# Antibody changes against a cytochrome P460 domain-containing protein

The target is a cytochrome P460 domain-containing protein from Pseudomonadota.

Target sequence: MKKIAFICLGLCVSFLAYAGGNPEQVKFPEGYKTEFKSYDTRNRVGKPQVAVLYANQVALDSLNKGKLADGSKIVMEVYKAKVSDGEPVTGSDGNYEKGKLAAIAVMEKRSDWNGIIDDSGLAGDWGFAIYNTDGKPKENGLDCASCHTPMPESDFLFSHASLVEFSK

Starting antibody Fv, numbered sequentially along each chain: VH: EVQLVQSGAEVKKPGESLKISCKGSGYDFTIGWLGWVRQMPGEGLEWLGIIHPEESITKYSPSFQGQVTISVDKSINTAYLHWSSLKASDTAMYFCARVVFLPPGGKLSEESRAPWGQGTLVTVSS VL: EIQMTQSPSTLSASVGDRVTITCRASQSIRKWRAWYQQKPGKAPKLLIYKGTYLASGVPSRFSASGSGTEFTLTISGLQPDDFATYYCQQQYYSLYAFGQGTKVEIK

Folding the sequences together gives this model.
Amino acid sequence: MKKIAFICLGLCVSFLAYAGGNPEQVKFPEGYKTEFKSYDTRNRVGKPQVAVLYANQVALDSLNKGKLADGSKIVMEVYKAKVSDGEPVTGSDGNYEKGKLAAIAVMEKRSDWNGIIDDSGLAGDWGFAIYNTDGKPKENGLDCASCHTPMPESDFLFSHASLVEFSK
Amino acid sequence: EVQLVQSGAEVKKPGESLKISCKGSGYDFTIGWLGWVRQMPGEGLEWLGIIHPEESITKYSPSFQGQVTISVDKSINTAYLHWSSLKASDTAMYFCARVVFLPPGGKLSEESRAPWGQGTLVTVSS
Amino acid sequence: EIQMTQSPSTLSASVGDRVTITCRASQSIRKWRAWYQQKPGKAPKLLIYKGTYLASGVPSRFSASGSGTEFTLTISGLQPDDFATYYCQQQYYSLYAFGQGTKVEIK
């Protein structure tokens, strides 16, 4: 069985029965499209996919202090790219045109995750979950935490620089 | 089947440049981290650095920072290790390897294994 | 950054022996621990991952135990095929350092 690449700018999702996400703890943030801010859009070449990233106000407010605060949430929408003649269609901004939404990935930072989520499900204080487009837990996913653990310098975020730029 | 296939052995002189390759197949090349490991003759294993192929983010061992460049070409699922000027002390076996950590408690999938390339012997001598 | 100290450097044992290889980490690496076997001229082969889980095709005579700072690989009933060098690895913090290796020699 091939891993499904939900790698949007750094989320790894294992396509196994014991997938790395913890949706019982890292809840789907209802209303994120209106309550969070969209801070980045990125192509995923070779998939092809396009990812749209959102951050809650806690995350945006805490960047002036270096590390994101407890309660920070990041949402990544993963879209299939539109394809024409076997090639992704690129918009005028250089990003792939969005096709069908495929998945919604969530990161949530809490210093009290220790003892609630097993260490293998954490990167620092960040917990992870992945959802279907209807907000229900997606059954198969990568071990998200393992892709993020190498980056303590950016508070375990692949999109840290984009988030800082946006918050300015 | 998940595979990492490396370029062939190299015999070089000090001061020459070299770029060796590692091509991934049988999995999504952009998932997780990929890196290079050096093994000097008769010695242990040491990472030179790791790269996230999708983000093109690299992390080097302090011992190798500035001495090699790790890069990726996502369009052909290939990672590279590059020396701008080889030294005799660069003579070693070089492996590429996936760094993706495996999920706890479950059965190992092909995608979840941490495969290693077959190795590329680099010999640097006058 | 995380130092991995492996002991012994070399051990000699007979077929059927129980051998134990120890690894210490300079800070807790929790369950992010792996063990590899390497034979001359070959790439390392994963034996144990996430602390205690056997990789596919690895015989049950291999097992691992211990804490996040001191942990062991045990071979119960050493076989001729087990002549190799063994490495511990931390997978907790980037650059996933290896121990120095333990060469297991069959008497």
């Amino acid at each position: 069985m091939k891993k499904i690449a939900f790698i949007c700018l750094g989320l790894c999702v294992s396509f196994l029965a014991y997938a790395g996400g913890n949706p019982e703890q890292v809840k789907f943030p209802e209303g994120y499209k209106t309550e969070f801010k969209s801070y980045d859009t990125r192509n995923r070449v070779g998939k092809p996919q396009v990812a749209v990233l959102y951050a809650n106000q806690v995350a945006l407010d805490s960047l002036n202090k270096g590390k994101l605060a407890d309660g920070s949430k990041i949402v990544m929408e993963v879209y299939k790219a539109k394809v024409s003649d076997g090639e992704p269609v690129t918009g005028s901004d250089g990003n792939y045109e969005k096709g069908k939404l495929a998945a919604i990935a969530v990161m949530e930072k809490r210093s009290d995750w220790n003892g609630i989520i097993d260490d293998s499900g954490l990167a620092g204080d960040w917990g992870f979950a992945i959802y279907n487009t209807d907000g229900k837990p997606k059954e198969n996913g990568l071990d998200c935490a393992s892709c993020h653990t190498p980056m303590p310098e950016s508070d375990f975020l692949f999109s840290h620089a984009s988030l800082v730029e946006f918050s300015k | 089947e998940v595979q990492l296939v490396q370029s062939g052995a190299e015999v070089k002189k000090p001061g020459e440049s070299l770029k060796i390759s590692c091509k991934g197949s049988g999995y999504d090349f952009t998932i997780g981290w990929l890196g290079w490991v050096r093994q000097m003759p008769g010695e242990g294993l040491e990472w030179l650095g790791i790269i996230h192929p999708e983000e093109s983010i690299t992390k080097y061992s302090p011992s190798f920072q500035g001495q090699v460049t790790i890069s990726v070409d996502k369009s052909i699922n290939t990672a590279y290790l590059h020396w701008s000027s080889l030294k005799a002390s660069d003579t070693a076996m070089y492996f590429c390897a996936r760094v993706v950590f495996l999920p706890p408690g479950g059965k190992l999938s092909e995608e979840s294994r941490a495969p290693w390339g077959q190795g590329t012997l680099v010999t640097v001598s006058s | 950054e995380i130092q991995m100290t492996q002991s012994p450097s070399t051990l000699s044992a007979s077929v059927g022996d129980r051998v134990t290889i120890t690894c210490r980490a300079s800070q807790s690496i929790r369950k992010w621990r792996a063990w590899y076997q390497q034979k001359p001229g070959k790439a390392p082969k994963l034996l144990i991952y996430k602390g205690t889980y056997l990789a596919s095709g690895v015989p049950s005579r291999f097992s691992a135990s211990g804490s996040g700072t001191e942990f062991t690989l045990t071979i119960s009933g050493l076989q001729p095929d087990d002549f190799a060098t063994y490495y511990c690895q931390q997978q907790y913090y980037s650059l996933y350092a290896f121990g120095q290796g333990t060469k297991v020699e069959i008497k």

All structures and outcomes here are computed, not measured in experiments.

## Trial 1

Heavy G106, in CDR-H3, grazes target Y18. Can you identify the impact of G106R on binding strength?

Prediction: Binding strength is essentially unaffected. The pose shifts, but the arginine finds no lasting partner. The change is dropped.

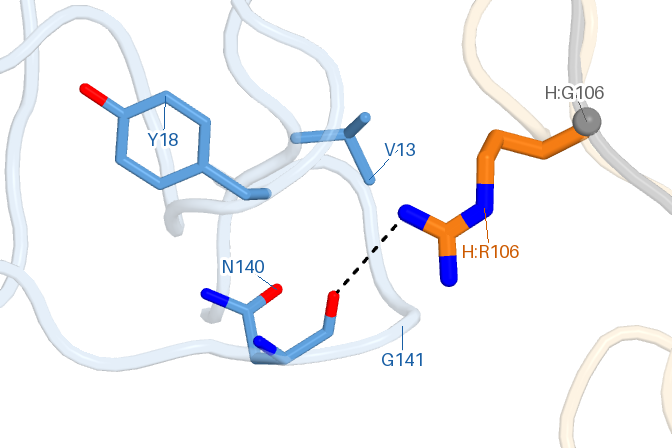
Heavy G106R near target Y18, N140 and G141, with the old side chain gray, the new one orange and target residues blue. Dashes in these pictures mark polar contacts in a single prediction; the discussion ignores those that don't recur across predictions.

## Trial 2

In CDR-H2, heavy H52 and E55 rest against target F158, and E55 forms a salt bridge with target R42. Does H52F with E55K help or hurt?

Prediction: It hurts badly. The complex can no longer be modelled with confidence, and the pair is dropped. Putting a positive charge opposite R42 is a plausible cause, though neither change is tested alone.

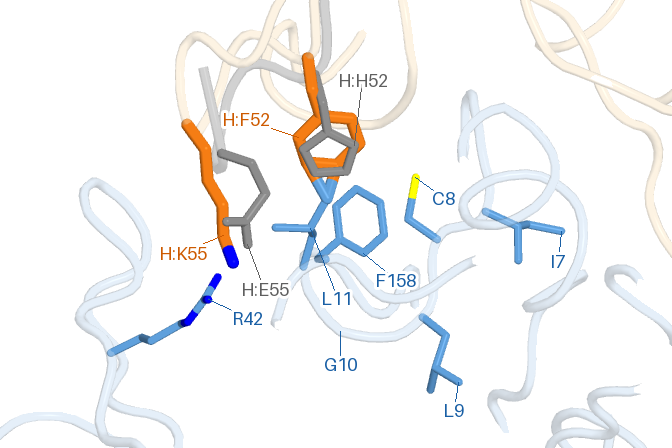
Heavy H52F and E55K with target R42 and F158.

## Trial 3

Heavy L108, in CDR-H3, has no stable target contact. If the binder carried L108P, would binding get stronger?

Prediction: Yes, it would get stronger. The proline makes no stable contact either, but heavy E111 now meets target L142. Proline restricts the backbone and may favor a useful loop shape. L108P joins the best design so far.

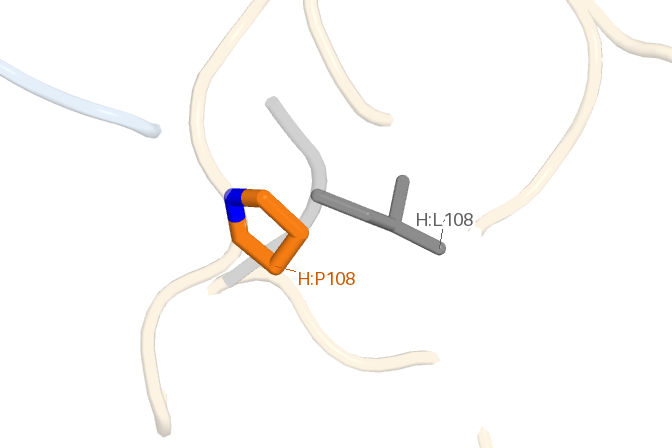
Heavy L108P, with the old binder laid onto the new pose and no target residue close enough to draw.

## Trial 4

Heavy S109, next along the loop, also lacks a lasting contact. How is binding affected by S109T?

Prediction: It isn't, really. Threonine brushes target G141 while heavy P103 loses its contact there, perhaps an even trade. Serine stays.

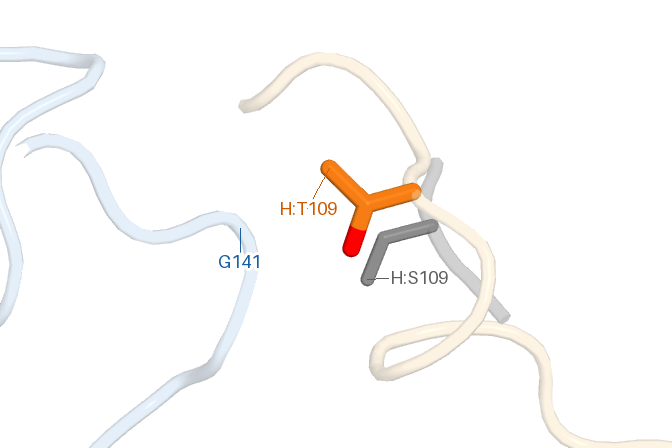
Heavy S109T beside target G141.

## Trial 5

Heavy V100, early in CDR-H3, lightly touches target L142. What is the impact of V100P on binding strength?

Prediction: Binding strength increases. Proline only skims target S146, but light K50 gains a hydrogen bond to that serine. Heavy F101 leaves S146, and heavy P103 and E111 leave L142. The benefit may come from a reshaped loop. V100P is carried forward.

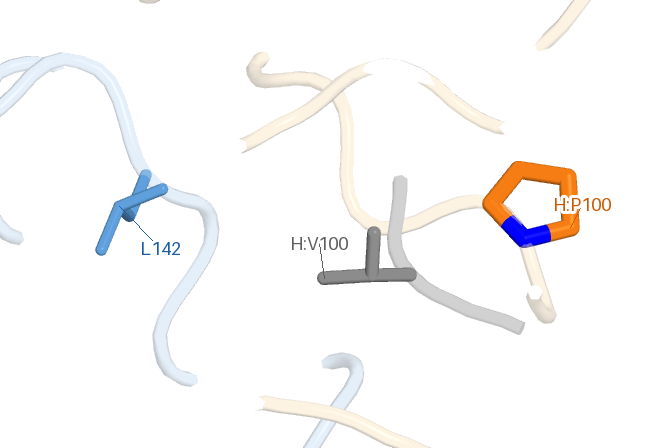
Heavy V100P near target L142.

## Trial 6

Heavy P103 lies against target Y18 and G141, while light R30, in CDR-L1, forms a salt bridge with target D119. Does heavy P103V with light R30M help or hurt?

Prediction: It hurts. Valine keeps both contacts and methionine still touches D119, now joined by light K31. However, the salt bridge goes, as does the light K50 bond to S146. Lost charge pairing or a looser loop could be responsible. Neither change is kept.

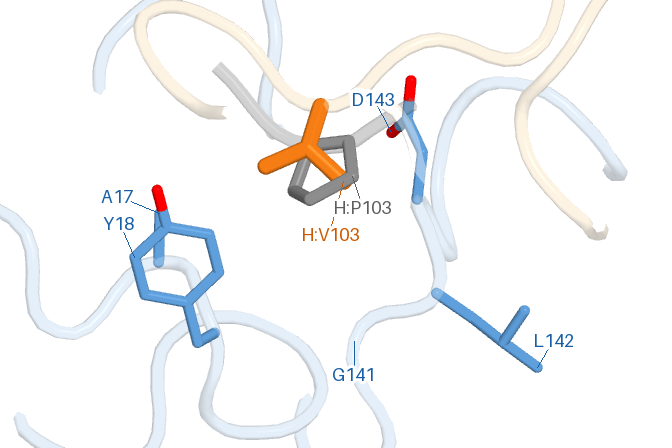
Heavy P103V among target Y18, G141, L142 and D143.

## Trial 7

Light Y93, in CDR-L3, sits against target T149 and F156. Would Y93G make binding stronger?

Prediction: No, it would weaken instead. Glycine makes a backbone hydrogen bond with T149, and light K31 reaches target D119, but in this setting these apparently fail to replace the aromatic ring. Tyrosine stays.

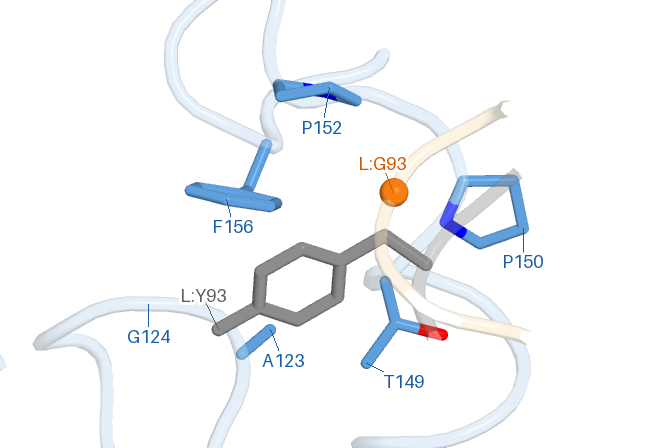
Light Y93G near target T149, P150, P152 and F156.

## Trial 8

Heavy K107, in CDR-H3, makes no persistent contact with the target. How is binding affected by K107S?

Prediction: Negatively. Serine has no partner either, and heavy E54 gains a contact with target R44, so the contacts do not explain the decline. The change is dropped.

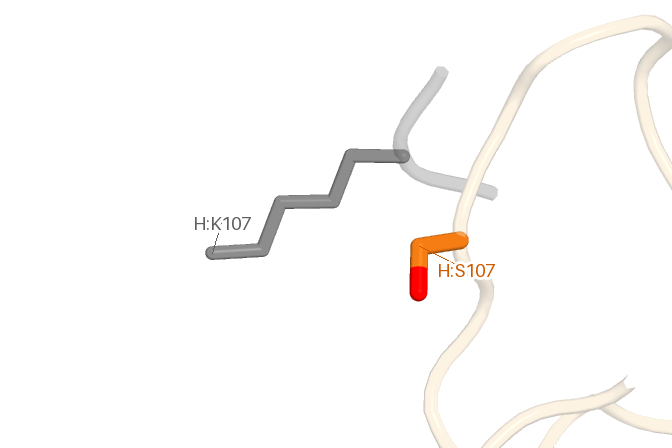
Heavy K107S, with the old binder laid onto the new pose and no target residue within drawing range.

## Trial 9

Light R30 pairs with target D119, and light W32 covers target S120, A145, S146 and T149. What impact does R30S with W32R have on binding strength?

Prediction: Binding strength decreases. Serine touches D119 without a salt bridge. Arginine keeps only S120, hydrogen-bonding to its backbone. Light K50 also loses its links to target S120, D143 and S146. The pair probably dismantles a shared network and is discarded.

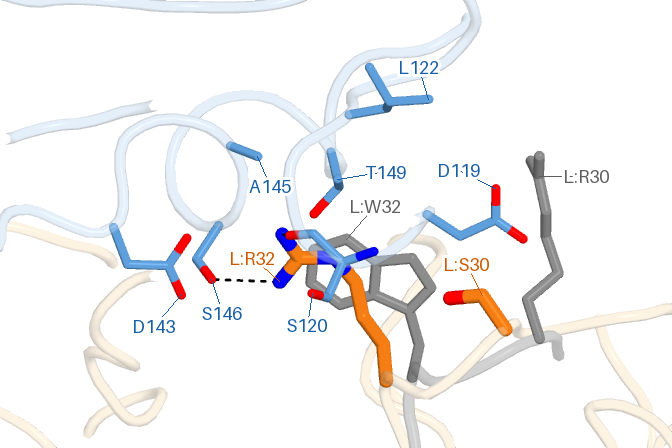
Light R30S and W32R facing target D119, S120, A145, S146 and T149.

## Trial 10

Heavy K107 still has no regular target partner. Does K107T help or hurt?

Prediction: It hurts. Threonine grazes target Y18, and light K50 loses its bond to S146. Since serine also does worse, lysine's charge or influence on the loop may matter indirectly. Lysine stays.

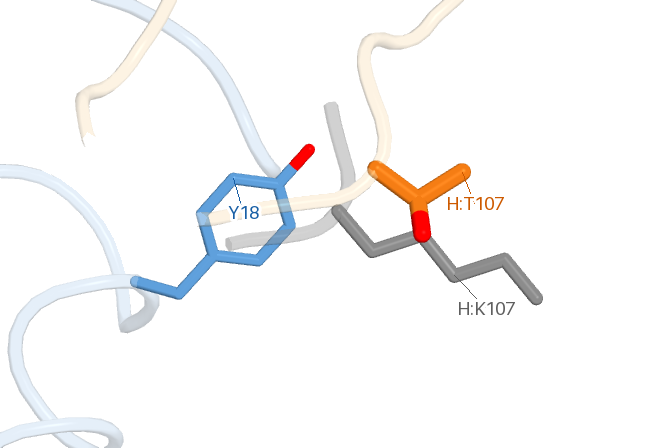
Heavy K107T beside target Y18.

## Trial 11

Heavy G105, in CDR-H3, just reaches target Y18. If the binder carried G105M, would binding get stronger?

Prediction: No, binding would stay about the same. Methionine only brushes target A19, and light W32 loses target A145. The larger side chain seems to find no pocket and is not kept.

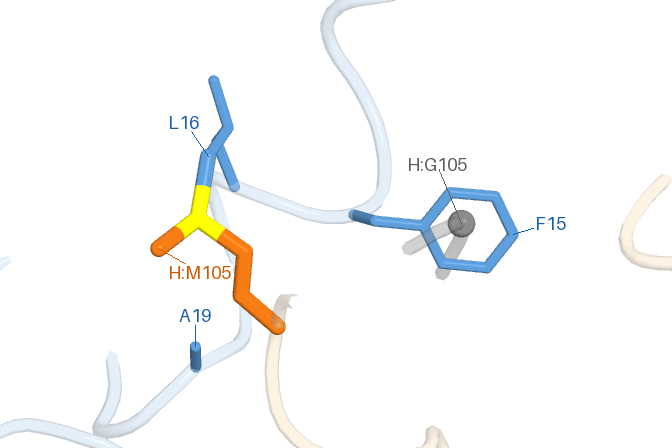
Heavy G105M near target F15, L16 and A19, with the old binder laid onto the new pose.

## Trial 12

Light I29, in CDR-L1, has no stable target contact, while light Y93 leans on target T149 and F156. How is binding affected by I29T with Y93G?

Prediction: Hardly at all. Threonine stays off the target, and glycine skims T149, P150 and P152. Light Q91 gains a hydrogen bond to T149, which may offset the ring's loss, costly when Y93G comes alone. The pair is not adopted.

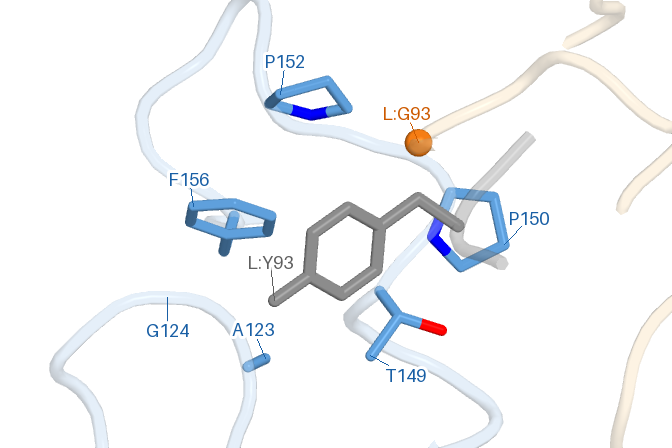
Light Y93G with target T149, P150, P152 and F156.

## Trial 13

Heavy P103 rests on target Y18 and G141. Can you identify the impact of P103N on binding strength?

Prediction: Binding strength decreases sharply. Asparagine hydrogen-bonds to the G141 backbone but gives up the packing. Heavy E54 and F101 gain contacts, while light W32 loses target A145 and T149 and light K50 loses its bond to S120. Proline's rigid, nonpolar ring probably helps seat both chains, and it stays.

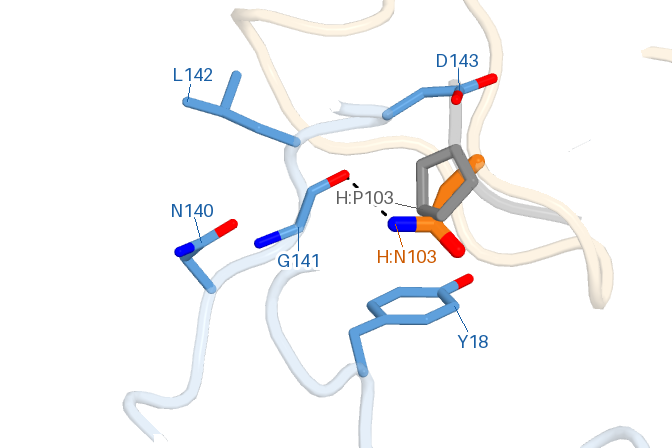
Heavy P103N among target Y18, N140, G141 and L142.

## Trial 14

Heavy G106 now has no lasting contact, and light S94, in CDR-L3, touches target P150. Does heavy G106K with light S94D help or hurt?

Prediction: It hurts. Lysine finds no partner. Aspartate bonds backbone to backbone with target T149 and touches P152, but sits near the like-charged E153. The pose shifts, adding contacts for heavy P104 and light Y96 while stripping some from light W32 and K50. Repulsion may contribute, though S94D is not tested alone. Both are dropped.

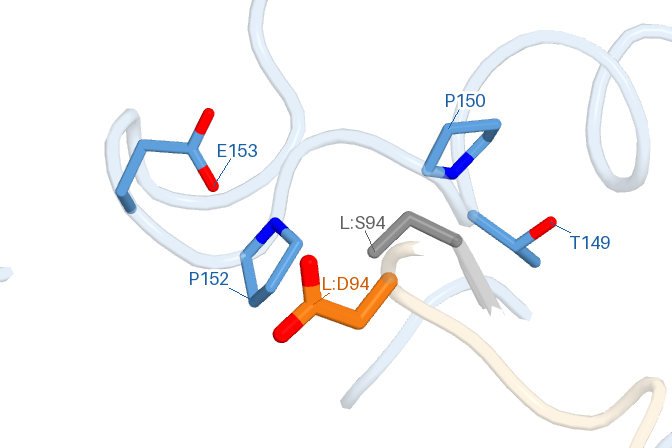
Light S94D near target T149, P150, P152 and E153.

## Trial 15

Heavy I57, in CDR-H2, contacts target M151 and F158. Heavy F101 lies against target L142 and C147 and shares a backbone hydrogen bond with D143. Would I57V with F101Q make binding stronger?

Prediction: Yes, it would. The smaller valine keeps both hydrophobic partners. Glutamine rests against D143, giving up phenylalanine's other interactions, and light W32 loses A145. A polar side chain may suit this acidic neighbor, but the credit cannot be divided. Both changes enter the best design so far.

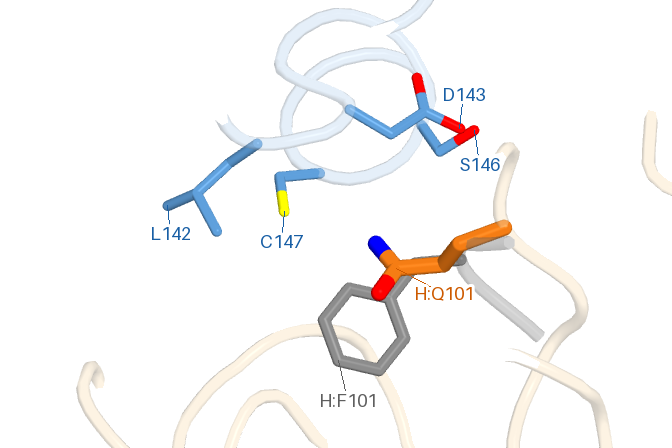
Heavy F101Q among target L142, D143, S146 and C147.

## Trial 16

In the updated design, heavy S109 still lacks a stable contact. How is binding affected by S109T now?

Prediction: It isn't, really. Threonine also stays clear of the target, so its extra methyl group seems to add little. Serine is retained.

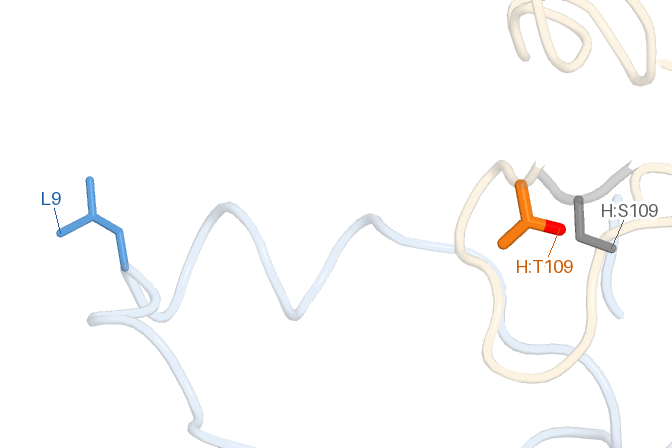
Heavy S109T with target L9.

## Trial 17

Light A55, in CDR-L2, has no persistent target contact, while light Y93 meets target T149, P152 and F156. What is the impact of A55E with Y93G on binding strength?

Prediction: Binding strength is about the same. Glutamate finds no partner, and glycine grazes T149, P150 and P152. Light W32 gains target S146, and light S94 trades P150 for a hydrogen bond to E153, possibly compensating for the missing ring. Neither change is kept.

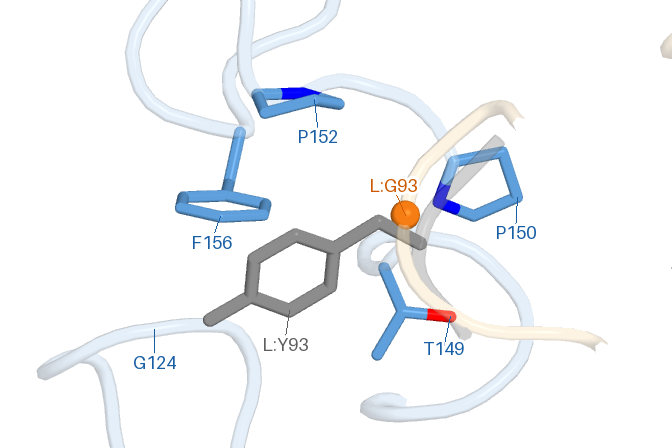
Light Y93G beside target T149, P150, P152 and F156.

## The final design

The best design overall carries heavy I57V, V100P, F101Q and L108P. It is predicted to bind far better than the start, with a confidently modelled interface.

Final sequence: VH: EVQLVQSGAEVKKPGESLKISCKGSGYDFTIGWLGWVRQMPGEGLEWLGIIHPEESVTKYSPSFQGQVTISVDKSINTAYLHWSSLKASDTAMYFCARVPQLPPGGKPSEESRAPWGQGTLVTVSS VL: EIQMTQSPSTLSASVGDRVTITCRASQSIRKWRAWYQQKPGKAPKLLIYKGTYLASGVPSRFSASGSGTEFTLTISGLQPDDFATYYCQQQYYSLYAFGQGTKVEIK

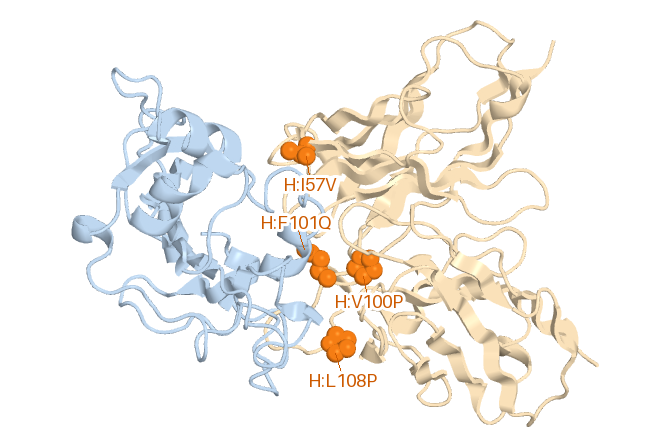
The final complex, with the target pale blue, the binder pale orange and side chains that differ from the start as orange spheres.

## What this target wants

The predictions favor hydrophobic and aromatic cover for target C147, P150, M151 and F158, supplied by heavy W33, I50, H52 and V57. Light W32 covers target D119, S120 and T149, and light Y93 covers T149, P152 and F156.

Around these patches, the favored design matches charges. Heavy D28 pairs with target K47, heavy E55 with R42 and heavy K59 with E153. Light R30, K31 and K50 pair with target D119, D118 and D143, respectively, and K50 also hydrogen-bonds to S120 and S146.

In CDR-H3, the predictions favor prolines at heavy 100, 103 and 108, probably for loop shape, and lysine at 107. Heavy Q101, introduced together with V57, joins heavy L102 against target D143. Extra bulk at heavy 105, 106 or 109 brings no predicted gain.

The clearest things to avoid are heavy P103N and heavy H52F with E55K. Combinations that remove light R30 or put an acid at light 94 also fare worse, and removing the light Y93 ring at best breaks even.